# Side-chain changes in an antibody Fv modelled against a Nocardiopsis protein

The target is a nuclear transport factor 2 family protein from Nocardiopsis.

Target sequence (residues unprefixed): MAFVVQPMTDEQRKSVAFEFFRRFDRGGDVLDLFDEHADAWFPKWGVAHGRQAIGRMFGDVSQLFDSISHNLEWLKFYVAGDVVIVEGTTQGVTAKGIEWRGGVTHGGRWADVMEIRDFKIQRLFIYLDPDYGGEDTDRYPWHADGGRPTPFL

Starting Fv (heavy chain H:, light chain L:, each numbered sequentially): VH: EVQLQQSGPGLVKPSQTLSLTCAISGDSSDEGLRYDNWIRQSPSRGLEWLGRTHHLLEVYNDYAVSVKSRITINPDTSKNQFSLQLNSVTPEDTAVYYCARVDVDLDSEELVDDLSVWGQGTMVTVSS VL: QAVVTQPASVSGSPGQSITISCTGTSSGIGGRSSMSWYQQHPGKAPKLIIYENSKRPSGISYRFSGSKSGNTASLTISGLQAEDEANYYCSSDSDDTSFGGGTKVTVL

Folding the sequences together gives this model.
């Protein structure tokens, strides 16, 4: 028996990547977008192997904030074969009540690297500062006066 | 500007298949996501989401649990339409049926990720 | 599958503000959901008036405002006018898969 391999178009790959952020912001079924054996990484959490572990990772990460939006209209997509890189910002309120806005406050800039095959995410590595509220800001020597920088961060 | 126009019979006998079509007019951006939905409304149940089709990601079509065994939503891109088929209807399926679209235009400054475009509605009565 | 609860009716006088509350149970990752509101006049299709908790689509009057706290969303109509008399539905599940029972707004 022969079968026909139907490769994804670049637009379909972008669509799966976009659907991830859309579902994440709306509380939808994010895990259905992942291959059963997919890998995901989040800073200070480590690598989650498989869909079940990815669910645990997102559950743990969601404890960092009360609300989050990925500002879907400002996402930038870069496609190279099976890999989609997405960069953007977030805004929201941390679990402790601290408001953040990417590009305005210290937290909220990010880039994600996705491998997408067969309409499923095979790998999602998330590159961001997990300190959304900027609570760690005063640790760094360029914040000598203790205030938050101006809104052009 | 996207507009939705519904068509289909308003009377269906019990045990038969309800079939409705939603025609899409006006150009939406090719660089966006489009999600085509069917919703129905009756005095006893109010607004009830039935399902959707994803224009590029058919593997992610989704149906309400209450009708999942009886429903099919099919795109027809050659006719710029999508359809609803609901099998084995009973009088409890009597309702006004709406098609509705989420039209996410990535070129727009206003990204409306919700049911922003609705058809006019089709009253469907299931009776002998 | 979420249950979304809203009052059956609310009334107010012209020029006043009214608020409709909508309470649901989120089932998304981290218990979060996006809330939307629809206005429906008799014989007409629903019309989206609030999405993503508080955003208004183009063409929707600034008199309509939305907010969310925990599992409760609120729609406020300020400067109440006769044409605001309609049914209002909230949706609290992802992708608008669950609607409230509707609230009839009466303008006295």
């Amino acid at each position: 028996m022969a079968f026909v391999v139907q490769p994804m178009t670049d637009e379909q790959r972008k669509s799966v990547a976009f659907e991830f952020f859309r579902r994440f912001d709306r509380g939808g079924d994010v895990l259905d977008l992942f291959d059963e054996h997919a890998d995901a990484w989040f800073p200070k959490w480590g690598v989650a192997h498989g869909r079940q572990a990815i669910g645990r990772m997102f559950g743990d990460v969601s404890q960092l904030f009360d609300s989050i939006s990925h500002n879907l209209e400002w996402l930038k997509f870069y496609v190279a074969g099976d890999v989609v890189i997405v960069e953007g910002t977030t805004q929201g309120v941390t679990a402790k009540g601290i408001e953040w806005r990417g590009g305005v406050t210290h937290g909220g800039r990010w880039a994600d690297v996705m491998e997408i095959r067969d309409f499923k995410i095979q790998r999602l590595f998330i590159y961001l500062d997990p300190d959304y509220g900027g609570e760690d800001t005063d640790r760094y020597p360029w914040h000598a006066d203790g205030g938050r920088p101006t809104p052009f961060l | 500007e996207v507009q939705l126009q519904q068509s289909g019979p308003g009377l269906v006998k019990p045990s038969q298949t309800l079939s409705l079509t939603c025609a899409i007019s006006g150009d939406s951006s090719d660089e966006g996501l489009r999600y085509d939905n069917w919703i129905r409304q009756s005095p006893s149940r109010g607004l009830e989401w039935l399902g959707r089709t994803h224009h590029l990601l058919e593997v992610y079509n989704d149906y309400a649990v209450s009708v999942k065994s009886r429903i099919t939503i099919n795109p027809d891109t050659s006719k710029n339409q999508f359809s609803l088929q609901l099998n084995s209807v009973t009088p409890e399926d009597t309702a006004v049926y709406y098609c509705a679209r989420v039209d996410v235009d990535l070129d727009s400054e206003e990204l409306v990720d919700d049911l922003s475009v609705w058809g006019q509605g089709t009253m469907v009565t299931v009776s002998s | 599958q979420a249950v979304v609860t809203q009052p059956a009716s609310v009334s107010g006088s012209p020029g006043q503000s009214i608020t409709i509350s909508c309470t649901g149970t989120s089932s998304g990752i981290g218990g979060r959901s996006s809330m939307s509101w629809y206005q429906q006049h008799p014989g007409k299709a629903p019309k989206l008036i609030i999405y993503e908790n508080s955003k208004r689509p183009s063409g929707i009057s600034y008199r309509f405002s939305g907010s969310k706290s925990g599992n409760t969303a609120s729609l406020t109509i300020s400067g109440l006018q006769a044409e605001d008399e309609a049914n209002y539905y909230c949706s609290s599940d992802s992708d608008d898969t669950s609607f409230g029972g509707g609230t009839k707004v009466t303008v006295l």

All structures and shifts in binding described here are computed predictions, not measurements.

## Mutant 1

H:Tyr35Phe, H:Leu56Glu, H:Asp114Tyr and L:Ser33Gly have a strongly negative predicted effect relative to the starting design, the initial reference. No reliable binding mode emerges. In the reference, H:Tyr35 hydrogen-bonds to Glu19, which phenylalanine cannot do, and H:Leu56 lies against Glu11, which might repel a glutamate. Either could contribute.

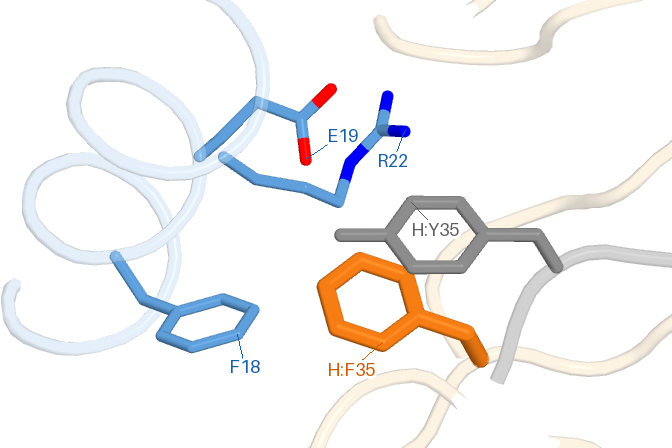
H:Tyr35Phe near Phe18, Glu19 and Arg22, with the old side chain gray, the new one orange and target residues blue. Each close-up shows one of several predicted models, with close polar atoms joined by dashes; some don't hold up in repeat predictions, and the text doesn't count them.

## Mutant 2

For H:Tyr60His with L:Gly28Asn, the predicted effect is strongly negative, and the complex cannot be modelled with confidence. H:Tyr60, in CDR-H2, rests on the target's Leu33 and Phe119 and hydrogen-bonds to the Phe119 backbone. The shorter, more polar histidine may be unable to do both. L:Gly28 only grazes Gly27.

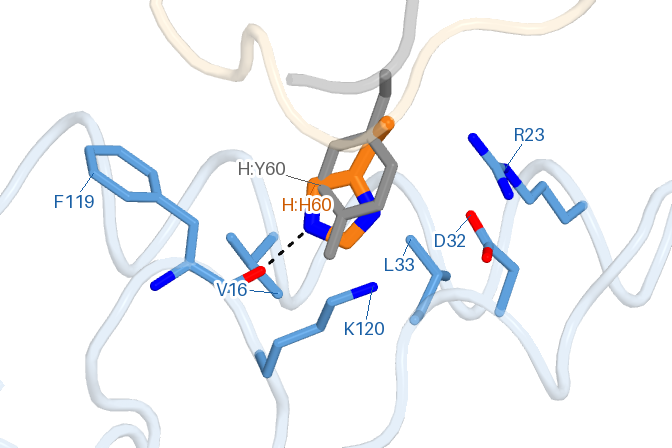
H:Tyr60His beside the target's Leu33 and Phe119.

## Mutant 3

H:Leu57Met and L:Ser34Asp leave predicted binding essentially unchanged, so the reference stays. Methionine preserves the leucine's contacts with Ser15, Val16 and Phe119 and adds Glu19, while L:Asp34 gives up the serine's contact with Arg26. The changes may be individually neutral or may cancel.

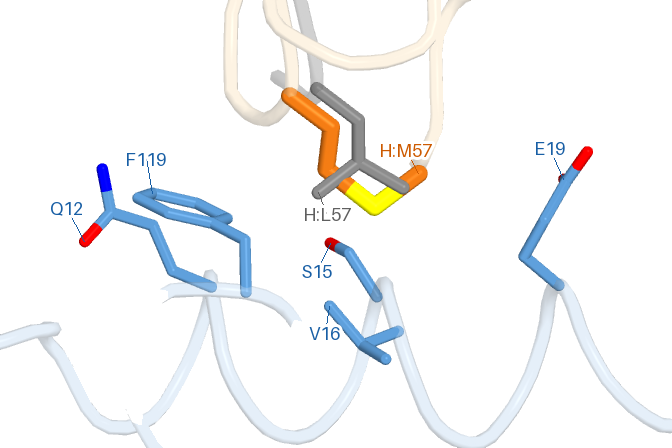
H:Leu57Met among Ser15, Val16, Glu19 and Phe119.

## Mutant 4

The predicted effect of H:Leu111Tyr with L:Ser34Tyr is positive, and this mutant becomes the reference. In CDR-H3, H:Tyr111 keeps the contacts with Leu72 and Glu73 and extends to Phe18. In CDR-L1, L:Tyr34 covers Asp25 as well as Arg26. Both rings plausibly bury more surface, although their contributions cannot be separated.

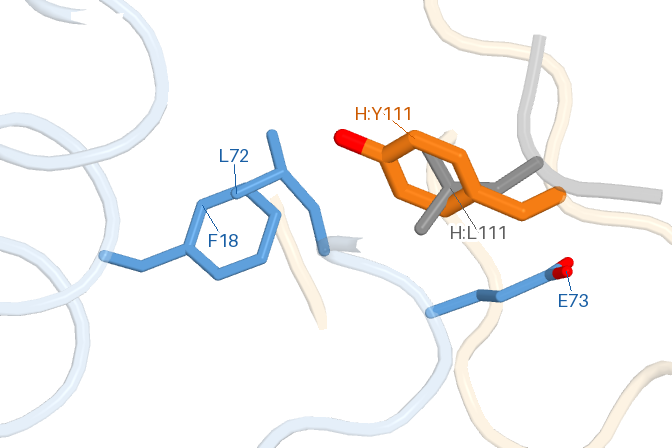
H:Leu111Tyr with Phe18, Leu72 and Glu73.

## Mutant 5

Combining H:Tyr111Ile, L:Arg32Gly, L:Ser33Asn and L:Asp93Glu gives a negative predicted effect. Isoleucine gains a backbone hydrogen bond with Glu73 but loses Leu72, and glycine removes the packing of L:Arg32 against Ile68. L:Glu93 forms salt bridges with both Arg22 and Arg26, yet lacks the aspartate's backbone hydrogen bond to Arg26. The extra charge pairing apparently fails to offset these losses.

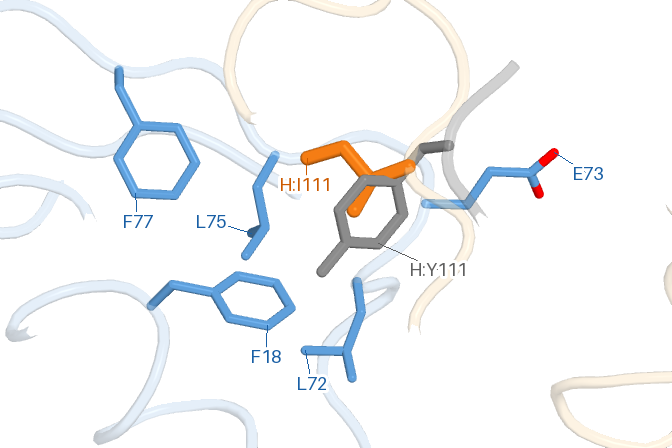
H:Tyr111Ile near Phe18, Leu72 and Glu73, with the old binder superimposed on the new pose.

## Mutant 6

H:Tyr35Ile, H:Tyr111Met, H:Asp113Ser and L:Ser94Thr produce a large negative predicted effect. Methionine retains all the partners of H:Tyr111, and L:Thr94 remains peripheral. The likelier causes are polar: H:Ile35 loses the hydrogen bond to Glu19, and the uncharged H:Ser113 loses the salt bridges to Arg22 and Arg26, keeping only a backbone hydrogen bond.

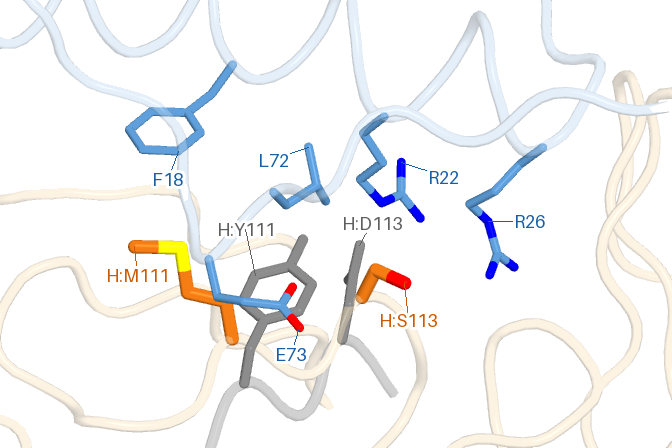
H:Tyr111Met and H:Asp113Ser with Phe18, Arg22, Arg26, Leu72 and Glu73.

## Mutant 7

With H:Leu57Ile and H:Val104Ile, the predicted effect is negative. H:Ile57 still meets Phe119 but no longer Ser15 or Val16, suggesting that branching next to the backbone fits this helical surface poorly. H:Ile104 touches Phe18 just as valine does.

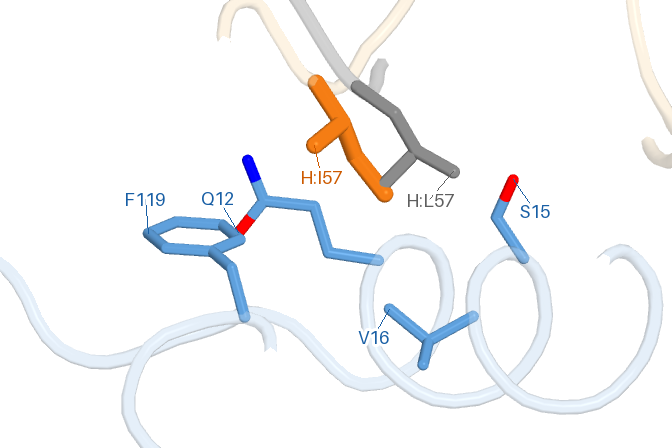
H:Leu57Ile with Ser15, Val16 and Phe119.

## Mutant 8

H:Leu56Phe plus L:Ser94Arg is negative in its predicted effect. The phenylalanine keeps a backbone hydrogen bond to Gln12 but loses the leucine's packing against Glu11 and Gln12, perhaps because a rigid ring cannot settle there. A new hydrogen bond from L:Arg94 to the Gly27 backbone does not appear to compensate.

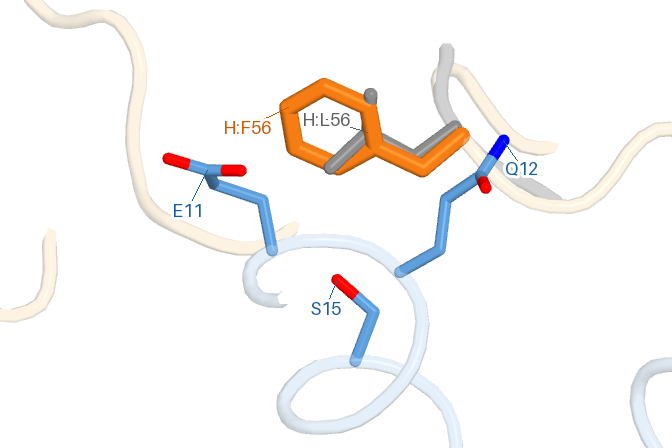
H:Leu56Phe near Glu11, Gln12 and Ser15.

## Mutant 9

H:Leu106Tyr, H:Asp107Arg, H:Glu110Asp and L:Asp95Lys have a positive predicted effect, and all four pass into the new reference. Direct contacts explain little. H:Tyr106 meets Phe18 as leucine does, H:Arg107 and H:Asp110 have no persistent partner, and L:Lys95 loses the aspartate's packing on Gly28 and hydrogen bond to the Asp29 backbone.

Reduced negative charge near acidic residues such as Asp29 may help. Contacts also rearrange elsewhere: H:Leu33 trades Ser15 for Arg22, and L:Arg32 leaves Ile68 and hydrogen-bonds to Ser62.

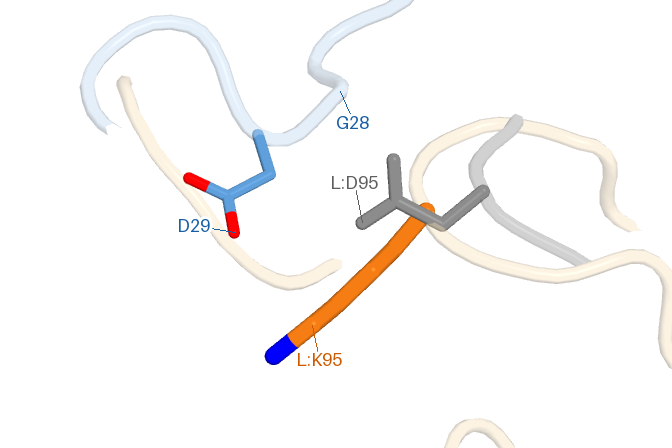
L:Asp95Lys beside Gly28 and Asp29.

## Mutant 10

The predicted effect of H:Leu57Thr, H:Tyr111His, H:Asp113Lys and L:Ile29Met is strongly negative. The Fv shifts on the target. H:Thr57 keeps only Phe119, while H:His111 and H:Lys113 disengage, the lysine plausibly repelled by Arg22 and Arg26. L:Met29 gains hydrophobic contacts with Phe24 and Phe58, seemingly too little to make up the difference.

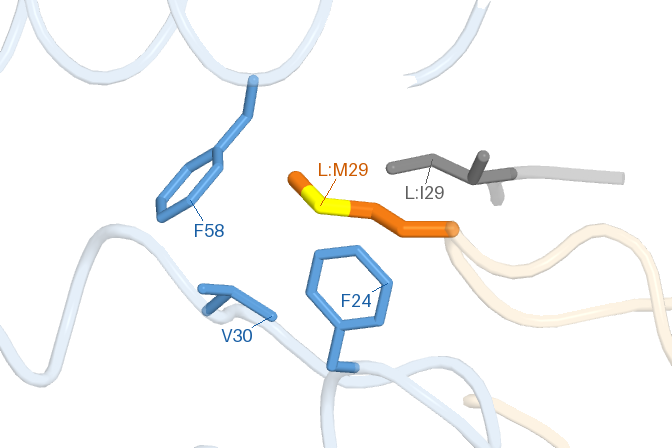
L:Ile29Met near Phe24 and Phe58, with the old binder superimposed on the new pose.

## Mutant 11

Pairing H:Tyr60Leu with H:Val104Ile gives a markedly negative predicted effect. Leucine has no hydroxyl to offer the Phe119 backbone, and it leaves the target's Leu33 for Glu19. H:Ile104 restores a contact with Phe18 that the current reference lacks, but the loss of the tyrosine probably outweighs it.

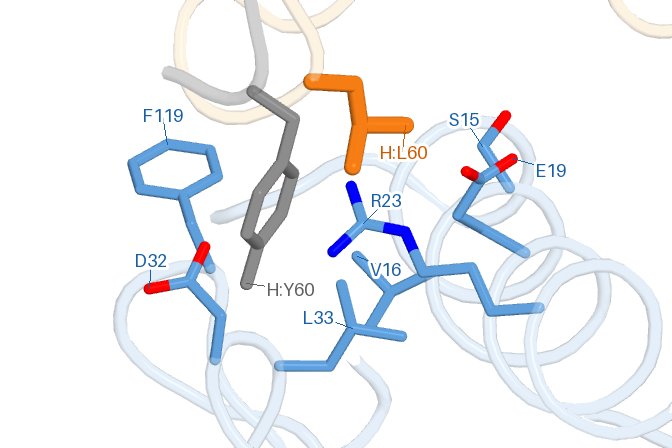
H:Tyr60Leu among the target's Glu19, Leu33 and Phe119.

## Mutant 12

For H:Val59Gly, H:Tyr60Leu, H:Ser116Thr and L:Ser33Asn, the predicted effect is strongly negative. Glycine removes the valine's packing against Phe119, and H:Leu60 only brushes its neighbours; the other two new residues make no lasting contact. All three mutants lacking H:Tyr60 fare badly, which points to its importance, although none changes it alone.

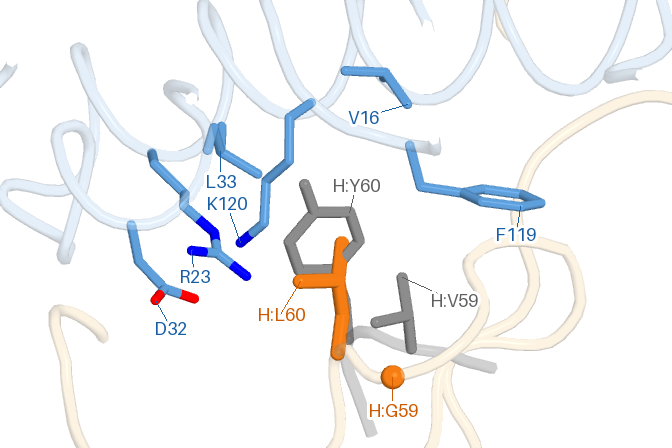
H:Tyr60Leu and H:Val59Gly near the target's Leu33, Phe119 and Lys120.

## Mutant 13

H:Leu56Gln, H:Tyr111Ile, L:Ile29Val and L:Arg32Tyr together have a large negative predicted effect. H:Gln56 loses Glu11, and H:Ile111 retains only Glu73. L:Tyr32 lies against Ser67, giving up the arginine's hydrogen bonds to Ser62 and the Phe24 backbone. As in mutant 10, new packing against Phe24 and Phe58, here from L:Val29, does not rescue the combination.

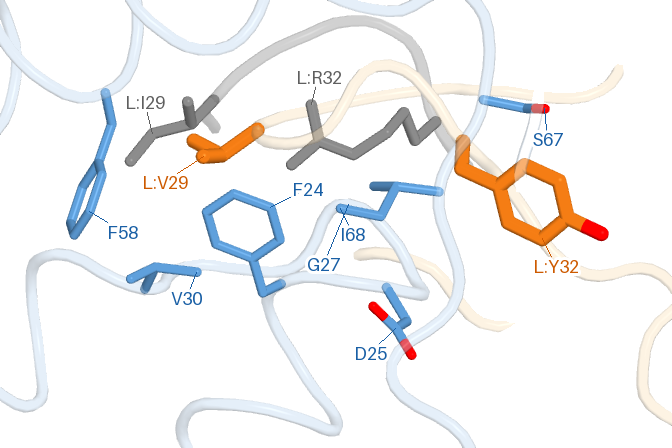
L:Arg32Tyr and L:Ile29Val with Phe24, Phe58 and Ser67.

## Mutant 14

The pair H:Glu31Gly and H:His54Tyr has a sharply negative predicted effect, even though it removes a like charge near Glu11. The target is barely within reach of either new residue. Neighbouring H:Leu56 and H:Leu57 both lose interactions with Gln12, so the bulkier tyrosine may disturb CDR-H2; glycine could also loosen CDR-H1.

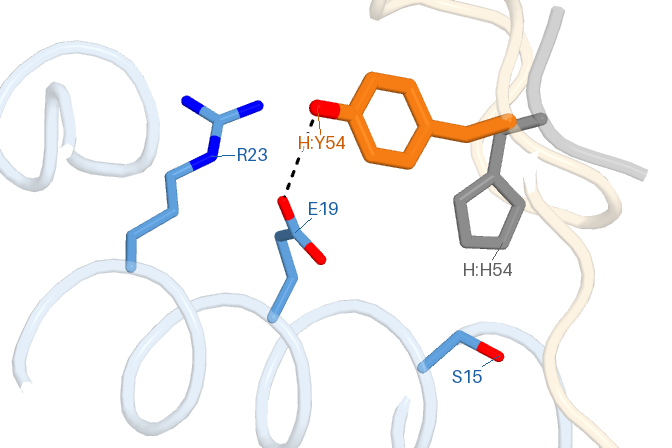
H:His54Tyr near Ser15, Glu19 and Arg23.

## Mutant 15

With H:Asp30Ser, L:Ser27Glu, L:Tyr34Glu and L:Ser94Thr, the predicted effect is strongly negative. L:Glu34 scarcely reaches Asp25 and Arg26, which the tyrosine covers, and L:Arg32 loses its hydrogen bonds to Phe24 and Ser62. The other three positions are marginal to the interface. Loss of the ring and added negative charge near Asp25 are plausible causes.

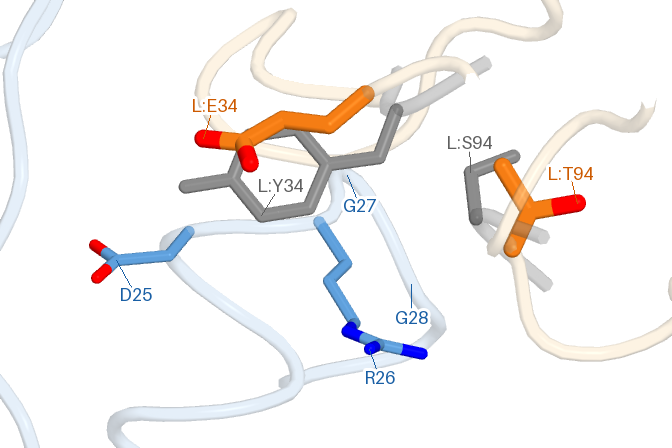
L:Tyr34Glu and L:Ser94Thr along Asp25, Arg26, Gly27 and Gly28.

## Mutant 16

H:His54Tyr with H:Val104Ile yields a large negative predicted effect. Locally both look favorable: H:Tyr54 hydrogen-bonds to Glu19 and Arg23, and H:Ile104 meets Phe18. However, H:Leu33 loses Arg22, and hydrogen bonds from L:Arg32 to Ser62 and from L:Asp93 to Arg26 disappear. The larger side chains may therefore unsettle the wider interface.

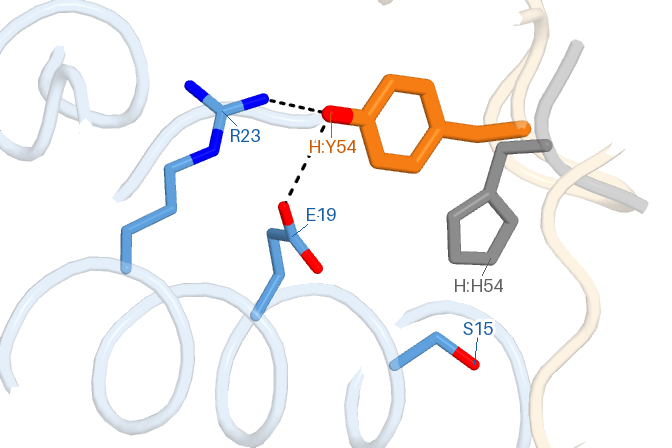
H:His54Tyr with Ser15, Glu19 and Arg23.

## Final design and target preferences

Mutant 9 is the best design, with a confidently modelled interface and a strongly positive predicted effect relative to the start. It carries H:Leu111Tyr and L:Ser34Tyr from mutant 4, plus H:Leu106Tyr, H:Asp107Arg, H:Glu110Asp and L:Asp95Lys.

Final sequence: VH: EVQLQQSGPGLVKPSQTLSLTCAISGDSSDEGLRYDNWIRQSPSRGLEWLGRTHHLLEVYNDYAVSVKSRITINPDTSKNQFSLQLNSVTPEDTAVYYCARVDVDYRSEDYVDDLSVWGQGTMVTVSS VL: QAVVTQPASVSGSPGQSITISCTGTSSGIGGRSYMSWYQQHPGKAPKLIIYENSKRPSGISYRFSGSKSGNTASLTISGLQAEDEANYYCSSDSKDTSFGGGTKVTVL

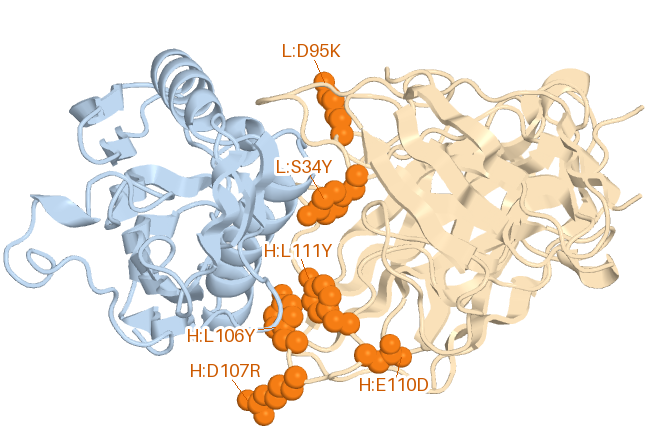
The final complex, with the target pale blue, the binder pale orange and side chains differing from the start as orange spheres.

Because every mutant combines changes, preferences at single positions are inferences. The predictions favor acidic residues at H:113 and L:93 facing Arg22 and Arg26, and tyrosines at H:35 and H:60 hydrogen-bonding to Glu19 and the Phe119 backbone. Around Glu11 to Val16 and Phe119, they favor aliphatic packing from H:Leu56, H:Leu57 and H:Val59, with methionine apparently tolerated at H:57. Tyrosines at H:106 and H:111 suit the Phe18 and Leu72 surface, L:Tyr34 covers Asp25 and Arg26, and L:Arg32 supplies hydrogen bonds to Phe24 and Ser62.

The predictions argue against removing or reversing the charge at H:113, replacing the hydrogen-bonding tyrosines, placing isoleucine or threonine at H:57, and enlarging H:His54 or H:Val104. They also give little reward for a new contact gained at the expense of established ones.